Substitutions in a nanobody against plasmid stabilization system protein

The target is plasmid stabilization system protein: MRAKFIAPARREFLKEVVYYNEQEPGLGVQFAQEVEEATARALAFPESGSPVTKSTKRVFVKRFPFSVVYRPDPKGIVVFAVAHHSRKPEYWVPRGLQP

The starting nanobody, numbered sequentially rather than by an antibody scheme: EVQLVESGGGVVQPGGSLRLSCAASGFTFSRYSMYWYRQAAGIERELIASINLFGSTRYVKSVKGRFTISRDNSENTMYLQMNSLRAEDTGLYYCAKLDAYSAFAGLRSLIMEMYWGQGTLVTVSS

The two are predicted to dock like this:
Amino acid sequence: MRAKFIAPARREFLKEVVYYNEQEPGLGVQFAQEVEEATARALAFPESGSPVTKSTKRVFVKRFPFSVVYRPDPKGIVVFAVAHHSRKPEYWVPRGLQP
Amino acid sequence: EVQLVESGGGVVQPGGSLRLSCAASGFTFSRYSMYWYRQAAGIERELIASINLFGSTRYVKSVKGRFTISRDNSENTMYLQMNSLRAEDTGLYYCAKLDAYSAFAGLRSLIMEMYWGQGTLVTVSS
Repeated sequence: MRAKFIAPARREFLKEVVYYNEQEPGLGVQFAQEVEEATARALAFPESGSPVTKSTKRVFVKRFPFSVVYRPDPKGIVVFAVAHHSRKPEYWVPRGLQP
Repeated sequence: EVQLVESGGGVVQPGGSLRLSCAASGFTFSRYSMYWYRQAAGIERELIASINLFGSTRYVKSVKGRFTISRDNSENTMYLQMNSLRAEDTGLYYCAKLDAYSAFAGLRSLIMEMYWGQGTLVTVSS
């Protein structure tokens, strides 16, 4: 079972890790760990995420105002966004047209 | 090769205790968060506890206060102490590792891969 973060989702993740480390040493590591744990929950039961569009679901990142937005895949999940809750709903939809 | 081997499962009466172990090999154990999952008959596998590389722990509500996850980095082993066991705790218990490596240093995407053990059976019955 694997989670593939497409390039835009990877960039969002890494940007926020850097941002949180700039606010407080080690905070970006904590953010990364909460994203990892959210991903682990989605991989255990890919269909259990909250629906966001017809083909995408989300799982909550604890302690931080983010969600992991993904699509179930035969080998696990494809992550389209590490989405801050203040972002426009469904802003990741164009990304689903890319591998 | 990543290997995770659970042990310590068995039959116990309600209110009893068990201690599960997960022996890990094939990776630098101290650098990874580790997870316990369980699967009851007819139910999907669920995450029940986690421990990060700094030793901070998290539990789902149904086990919080009864189960304790821990790790011994010198023995490459994770544990789950299960107290006050209930019939609903019956199931197959898996340890798991999420590999947060990208195999492609070109940075086009990030891949996290879940590795599972074979599981150890816990039966709580009177």

All structures and outcomes here come from computed predictions of the interface, and none is measured.

Step 1 changes S to E at binder position 33, in CDR1, where the serine hydrogen-bonds to target E36. The change seems to hurt predicted binding badly, and the starting sequence remains the working design. The variant cannot be placed reliably on the target. A longer, negatively charged side chain probably repels the glutamate that serine could bond with.

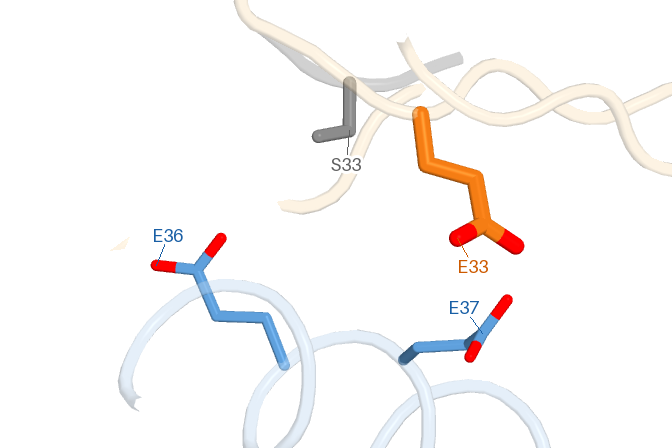
S to E at position 33 near target E36 and E37, with the old side chain gray, the new one orange and target residues blue. Dashes in these pictures mark polar contacts in a single prediction; the discussion ignores those that don't recur across predictions.

Step 2 changes R to D at position 108, in CDR3. The arginine only grazes target I6 and A7. With this substitution, binding is expected to be better, and D108 enters the working design. The aspartate rests against target A7 and forms a backbone hydrogen bond with it. Since that bond uses the main chain, the gain may reflect a closer fit of the loop.

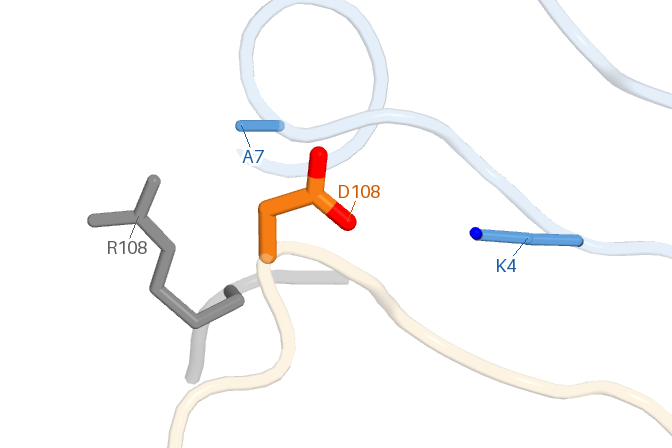
R to D at position 108, with target K4 and A7.

Step 3 makes two CDR3 substitutions, S to R at position 102 and E to D at position 113. S102 brushes target R10, and E113 lies against target R2. The predicted change in binding is a decrease, so neither is kept. D113 forms a salt bridge with R2, but R102 brings positive charge close to R10, and binder F54 loses contact with target V29. Repulsion is a plausible cause, though the two substitutions cannot be judged separately.

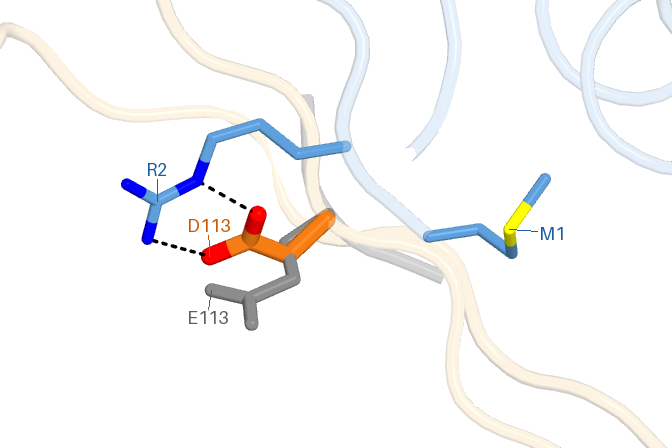
E to D at position 113, with target M1 and R2.

Step 4 changes M to Y at position 114, in CDR3. The methionine touches target A40 and L43, and its backbone bonds to that of target M1. The result is a much worse predicted binder, which is set aside. Tyrosine still touches A40 and L43, but the backbone bond is gone, as are the contacts of binder L47 with target R41 and binder L98 with target A40. In this background, the rigid ring may shift its neighbors.

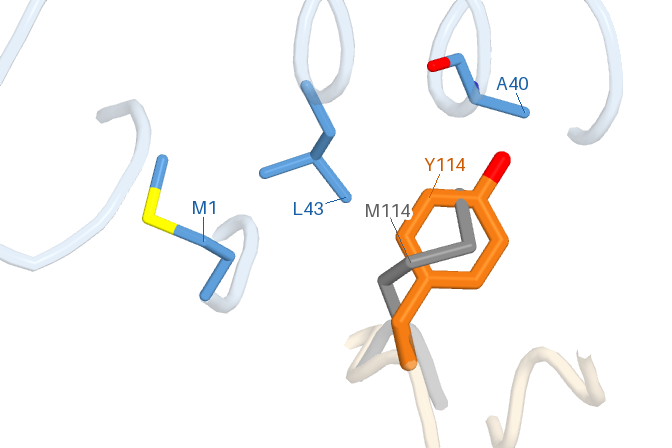
M to Y at position 114, with target M1, A40 and L43.

Step 5 changes L to R at position 98, in CDR3, where leucine sits against the helical target residues E36, T39 and A40. In the model, the variant seems to bind far less strongly than the working design, so L98 stays. No dependable complex emerges. Although arginine could in principle pair with E36, it is probably too long and polar for this spot.

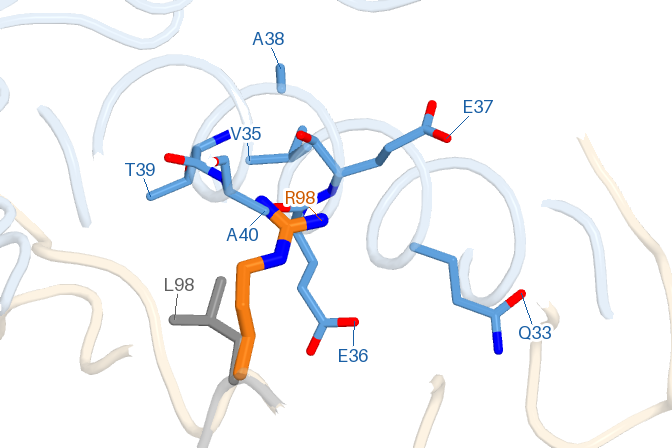
L to R at position 98, laid onto the earlier design's pose, with target residues including E36, T39 and A40.

Step 6 combines R to E at position 58, in CDR2, with M to Y at position 114. R58 forms salt bridges with target E34 and E37 but also presses against the like-charged target K62. M114 contacts target M1, A40 and L43. The pair is predicted to strengthen the interaction, and both join the working design.

E58 now forms a salt bridge with K62, and Y114 lies against M1 and L43. Binder Y37 trades its contacts with target A40 and A44 for one with M1. Binder L47 reaches A44, binder N52 hydrogen-bonds to target E37, and binder E44 leaves target F45. This variant differs from that of step 4 only at position 58, so E58 accounts for the turnaround when tyrosine is present, perhaps by relieving repulsion and letting the interface resettle. Whether Y114 itself now helps is unknown.

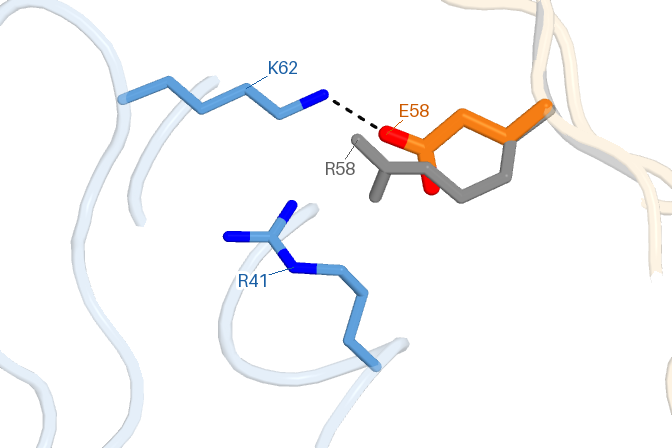
R to E at position 58, with the old binder laid onto the new pose beside target R41 and K62.

Step 7 changes L to K at position 110, in CDR3. The leucine nestles among target F5, R10 and F13 and shares a backbone hydrogen bond with F5. The change seems to do great harm to predicted binding and is dropped. The model finds no convincing arrangement, likely because lysine puts a positive charge into an aromatic patch next to an arginine.

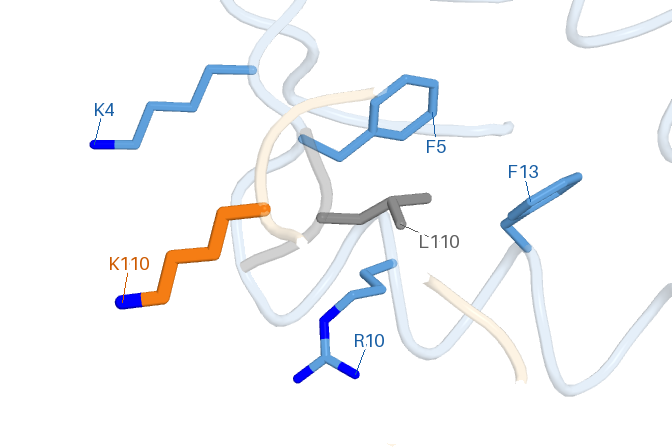
L to K at position 110, with target K4, F5, R10 and F13.

Step 8 changes Y to S at position 35, in CDR1, and Y to E at position 101, in CDR3. Y35 hydrogen-bonds to target E36 and touches target A40, while Y101 only skims target R2. With both made, binding is expected to be much poorer, and the tyrosines stay. The complex is too uncertain to show new contacts. Y35 has more to lose and is the likelier cause, but its effect is not isolated.

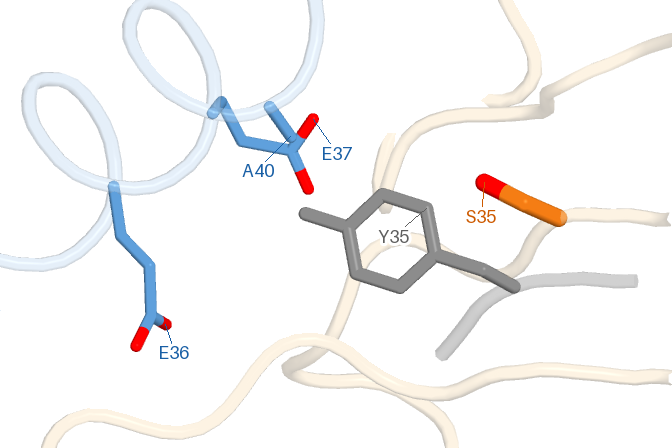
Y to S at position 35, with target E36, E37 and A40.

Step 9 changes Y to H at position 35 and M to L at position 112, in CDR3. Y35 meets target E36 and A40 as before. M112 bonds through its backbone to target A3 and reaches among target F5, F13, E36 and T39. Computed binding shows a large decrease, and both are discarded. No trustworthy structure results. Histidine may fall short of E36, and branched leucine may fit less well than flexible methionine, but either could be responsible.

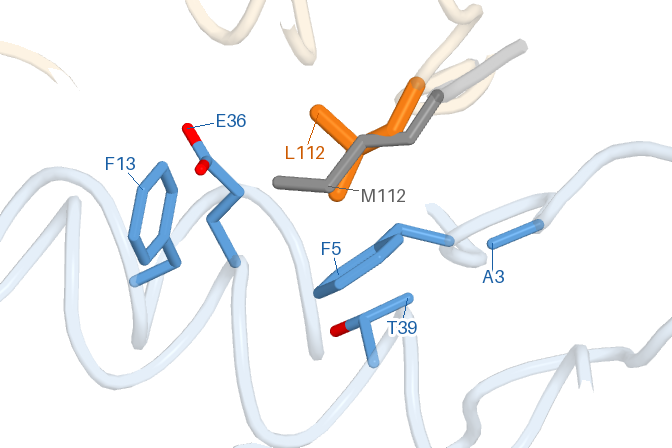
M to L at position 112, with target A3, F5, F13, E36 and T39.

Step 10 changes L to Y at position 98, where leucine now touches only target E36. This gives a far worse binder in the prediction, and the working design is unchanged. The binder's placement is unresolved. As with arginine, the side chain may be too large for the space against the helix.

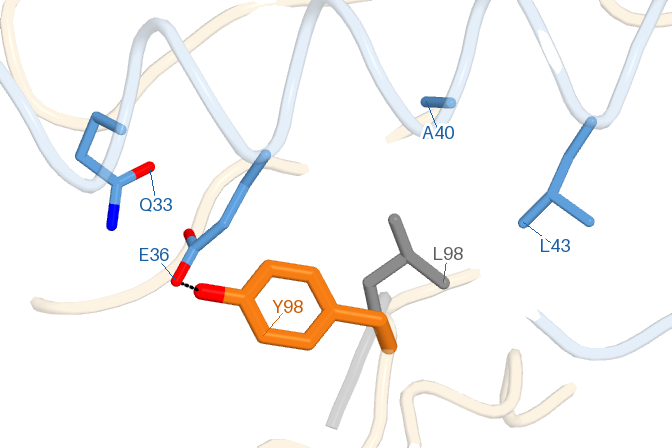
L to Y at position 98, with target Q33, E36, A40 and L43.

Step 11 changes M to D at position 112, replacing the side chain that lies among target F5, F13, E36 and T39. The variant is modelled as binding much less strongly than the working design and is not kept. It has no reliable docked position. Aspartate presumably leaves the phenylalanines uncovered while bringing negative charge toward E36.

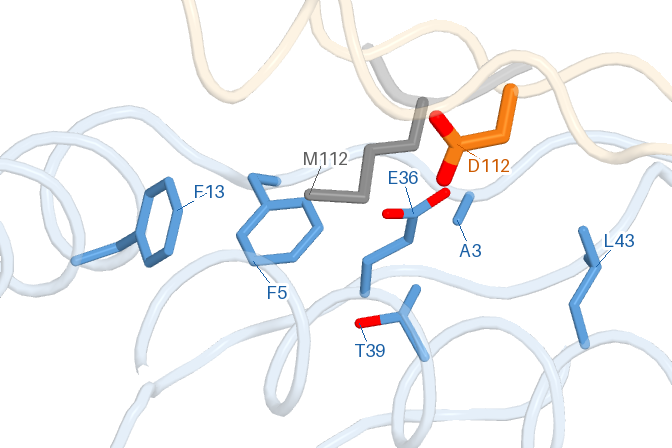
M to D at position 112, with target residues including F5, F13, E36 and T39.

Step 12 changes I to S at position 111, in CDR3, where isoleucine lies against R2 and K4 on the target's strand. The substitution greatly weakens the predicted interaction, so I111 stays. The model settles on no clear complex. Isoleucine favors an extended backbone and can cover the nonpolar stems of arginine and lysine, and serine probably does neither as well.

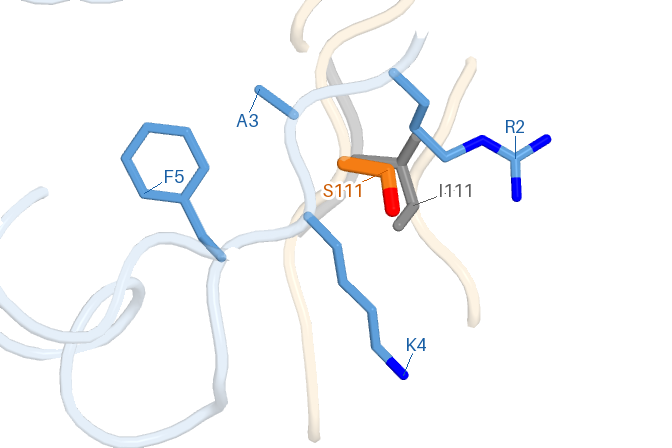
I to S at position 111, with target R2, A3, K4 and F5.

Step 13 changes L to K at position 98, again replacing the leucine beside target E36. The change seems to hurt modelled binding severely, and leucine is retained. No credible bound structure appears, despite the opposite charges. Together with arginine and tyrosine, this suggests that the site needs a compact, nonpolar side chain.

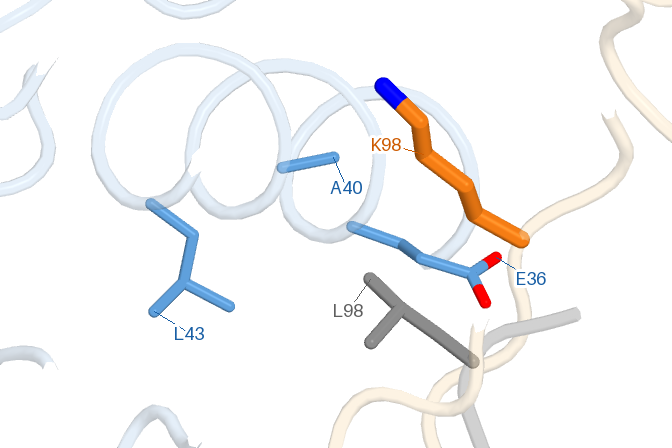
L to K at position 98, with target E36, A40 and L43.

Step 14 changes L to I at position 53, in CDR2, where leucine rests on target Q33. With this substitution, binding is expected to be better, and I53 is carried forward. Isoleucine rests on the same glutamine, so the contacts do not explain the gain.

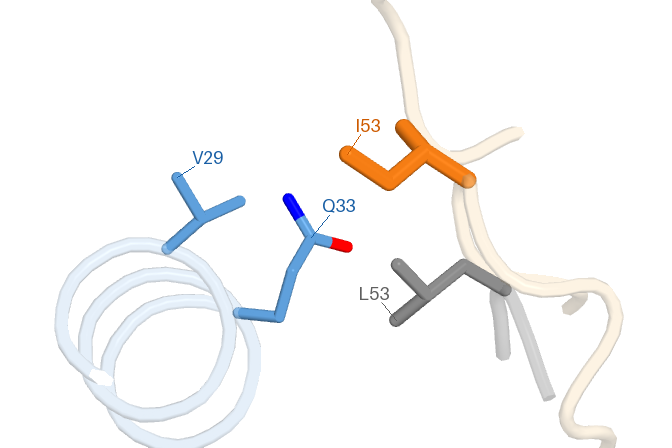
L to I at position 53, with target V29 and Q33.

Step 15 changes M to V at position 112, where methionine still bonds to the backbone of target A3 and touches target F5, F13, E36 and T39. The predicted change in binding is a steep decrease, so M112 remains. The variant's position on the target is uncertain. Valine is nonpolar but short and branched, which suggests that reach and shape matter here as well as hydrophobicity.

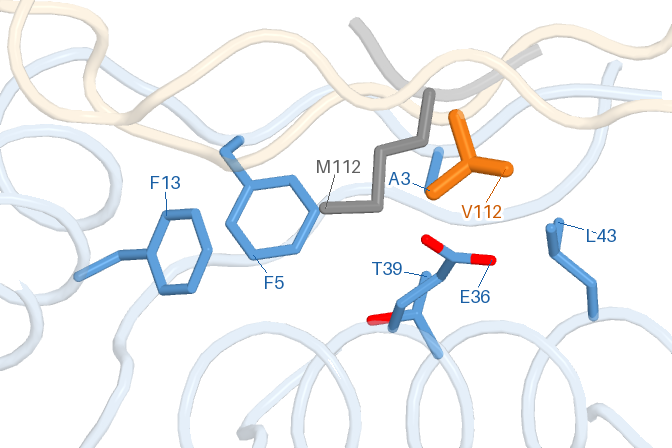
M to V at position 112, laid onto the earlier design's pose, with target residues including F5, F13, E36 and T39.

Step 16 changes I to L at position 53 and E to D at position 113. I53 touches target Q33, and E113 touches target R2. The result is a worse predicted binder, and neither is adopted. L53 still meets Q33 and D113 gains a salt bridge with R2, while binder F54 loses its contact with Q33. Undoing step 14 could explain the loss, so the effect of D113 alone remains open.

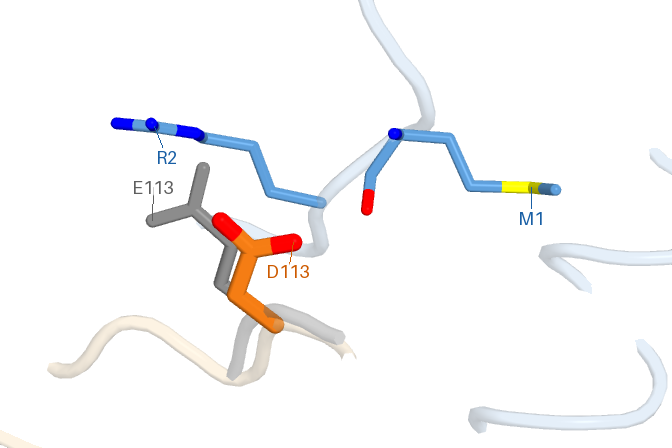
E to D at position 113, shown beside target M1 and R2.

Step 17 changes E to W at position 58. The glutamate forms a salt bridge with target K62 but sits near the like-charged target E37. In the model, the variant seems to bind about as strongly as the working design, which keeps E58. Tryptophan gives up both charge interactions and leans on target F45. The salt bridge thus appears replaceable, and the gain in step 6 may owe more to removing arginine than to adding glutamate.

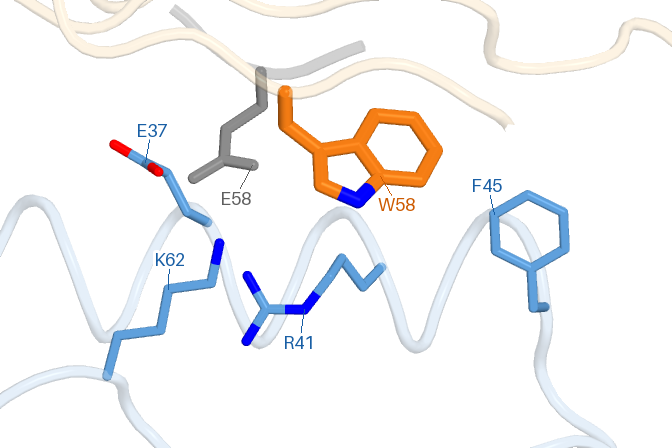
E to W at position 58, with target E37, R41, F45 and K62.

The best design carries L to I at position 53, R to E at position 58, R to D at position 108 and M to Y at position 114. Its interface is modelled with confidence, and it is predicted to bind far better than the start.

Its sequence: EVQLVESGGGVVQPGGSLRLSCAASGFTFSRYSMYWYRQAAGIERELIASINIFGSTEYVKSVKGRFTISRDNSENTMYLQMNSLRAEDTGLYYCAKLDAYSAFAGLDSLIMEYYWGQGTLVTVSS

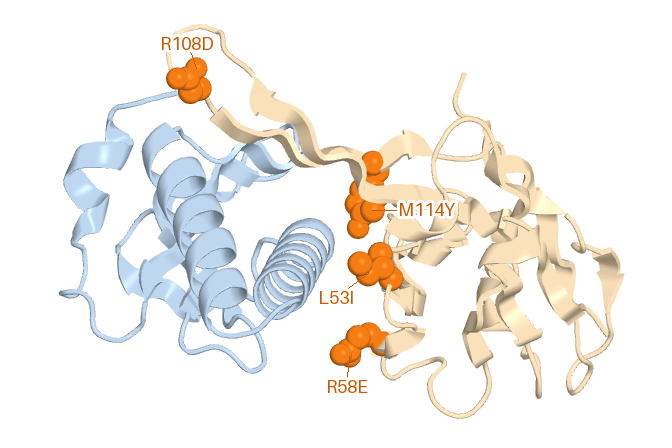
The whole final complex, with the target pale blue, the binder pale orange and the side chains that differ from the start as orange spheres.

Against this target, the predictions favor a CDR3 that runs along the N-terminal strand, with the backbones of binder positions 110 and 112 bonded to target F5 and A3. The side chains there are best kept nonpolar: leucine at 110 and a long, flexible methionine at 112 against target F5 and F13, and isoleucine at 111 across target R2 and K4. Aspartate is preferred to arginine at 108, although its contact with target A7 is not evident in the final model.

Along the target's helix, the predictions favor leucine at binder position 98, a small serine at 33 and isoleucine at 53. They probably also favor tyrosine at 35 for its bond to target E36, though it is only changed alongside other residues. Position 58 accepts glutamate or tryptophan. Tyrosine at 114 joins binder Y37 and W116 around target M1, but fares badly while arginine occupies 58.

The predictions disfavor charge at binder positions 98, 110 and 112, a bulky ring at 98, shorter side chains at 111 and 112, and glutamate at 33 beside the target's acidic residues. A nearby opposite charge on the target is not enough reason to give up a nonpolar side chain that fits.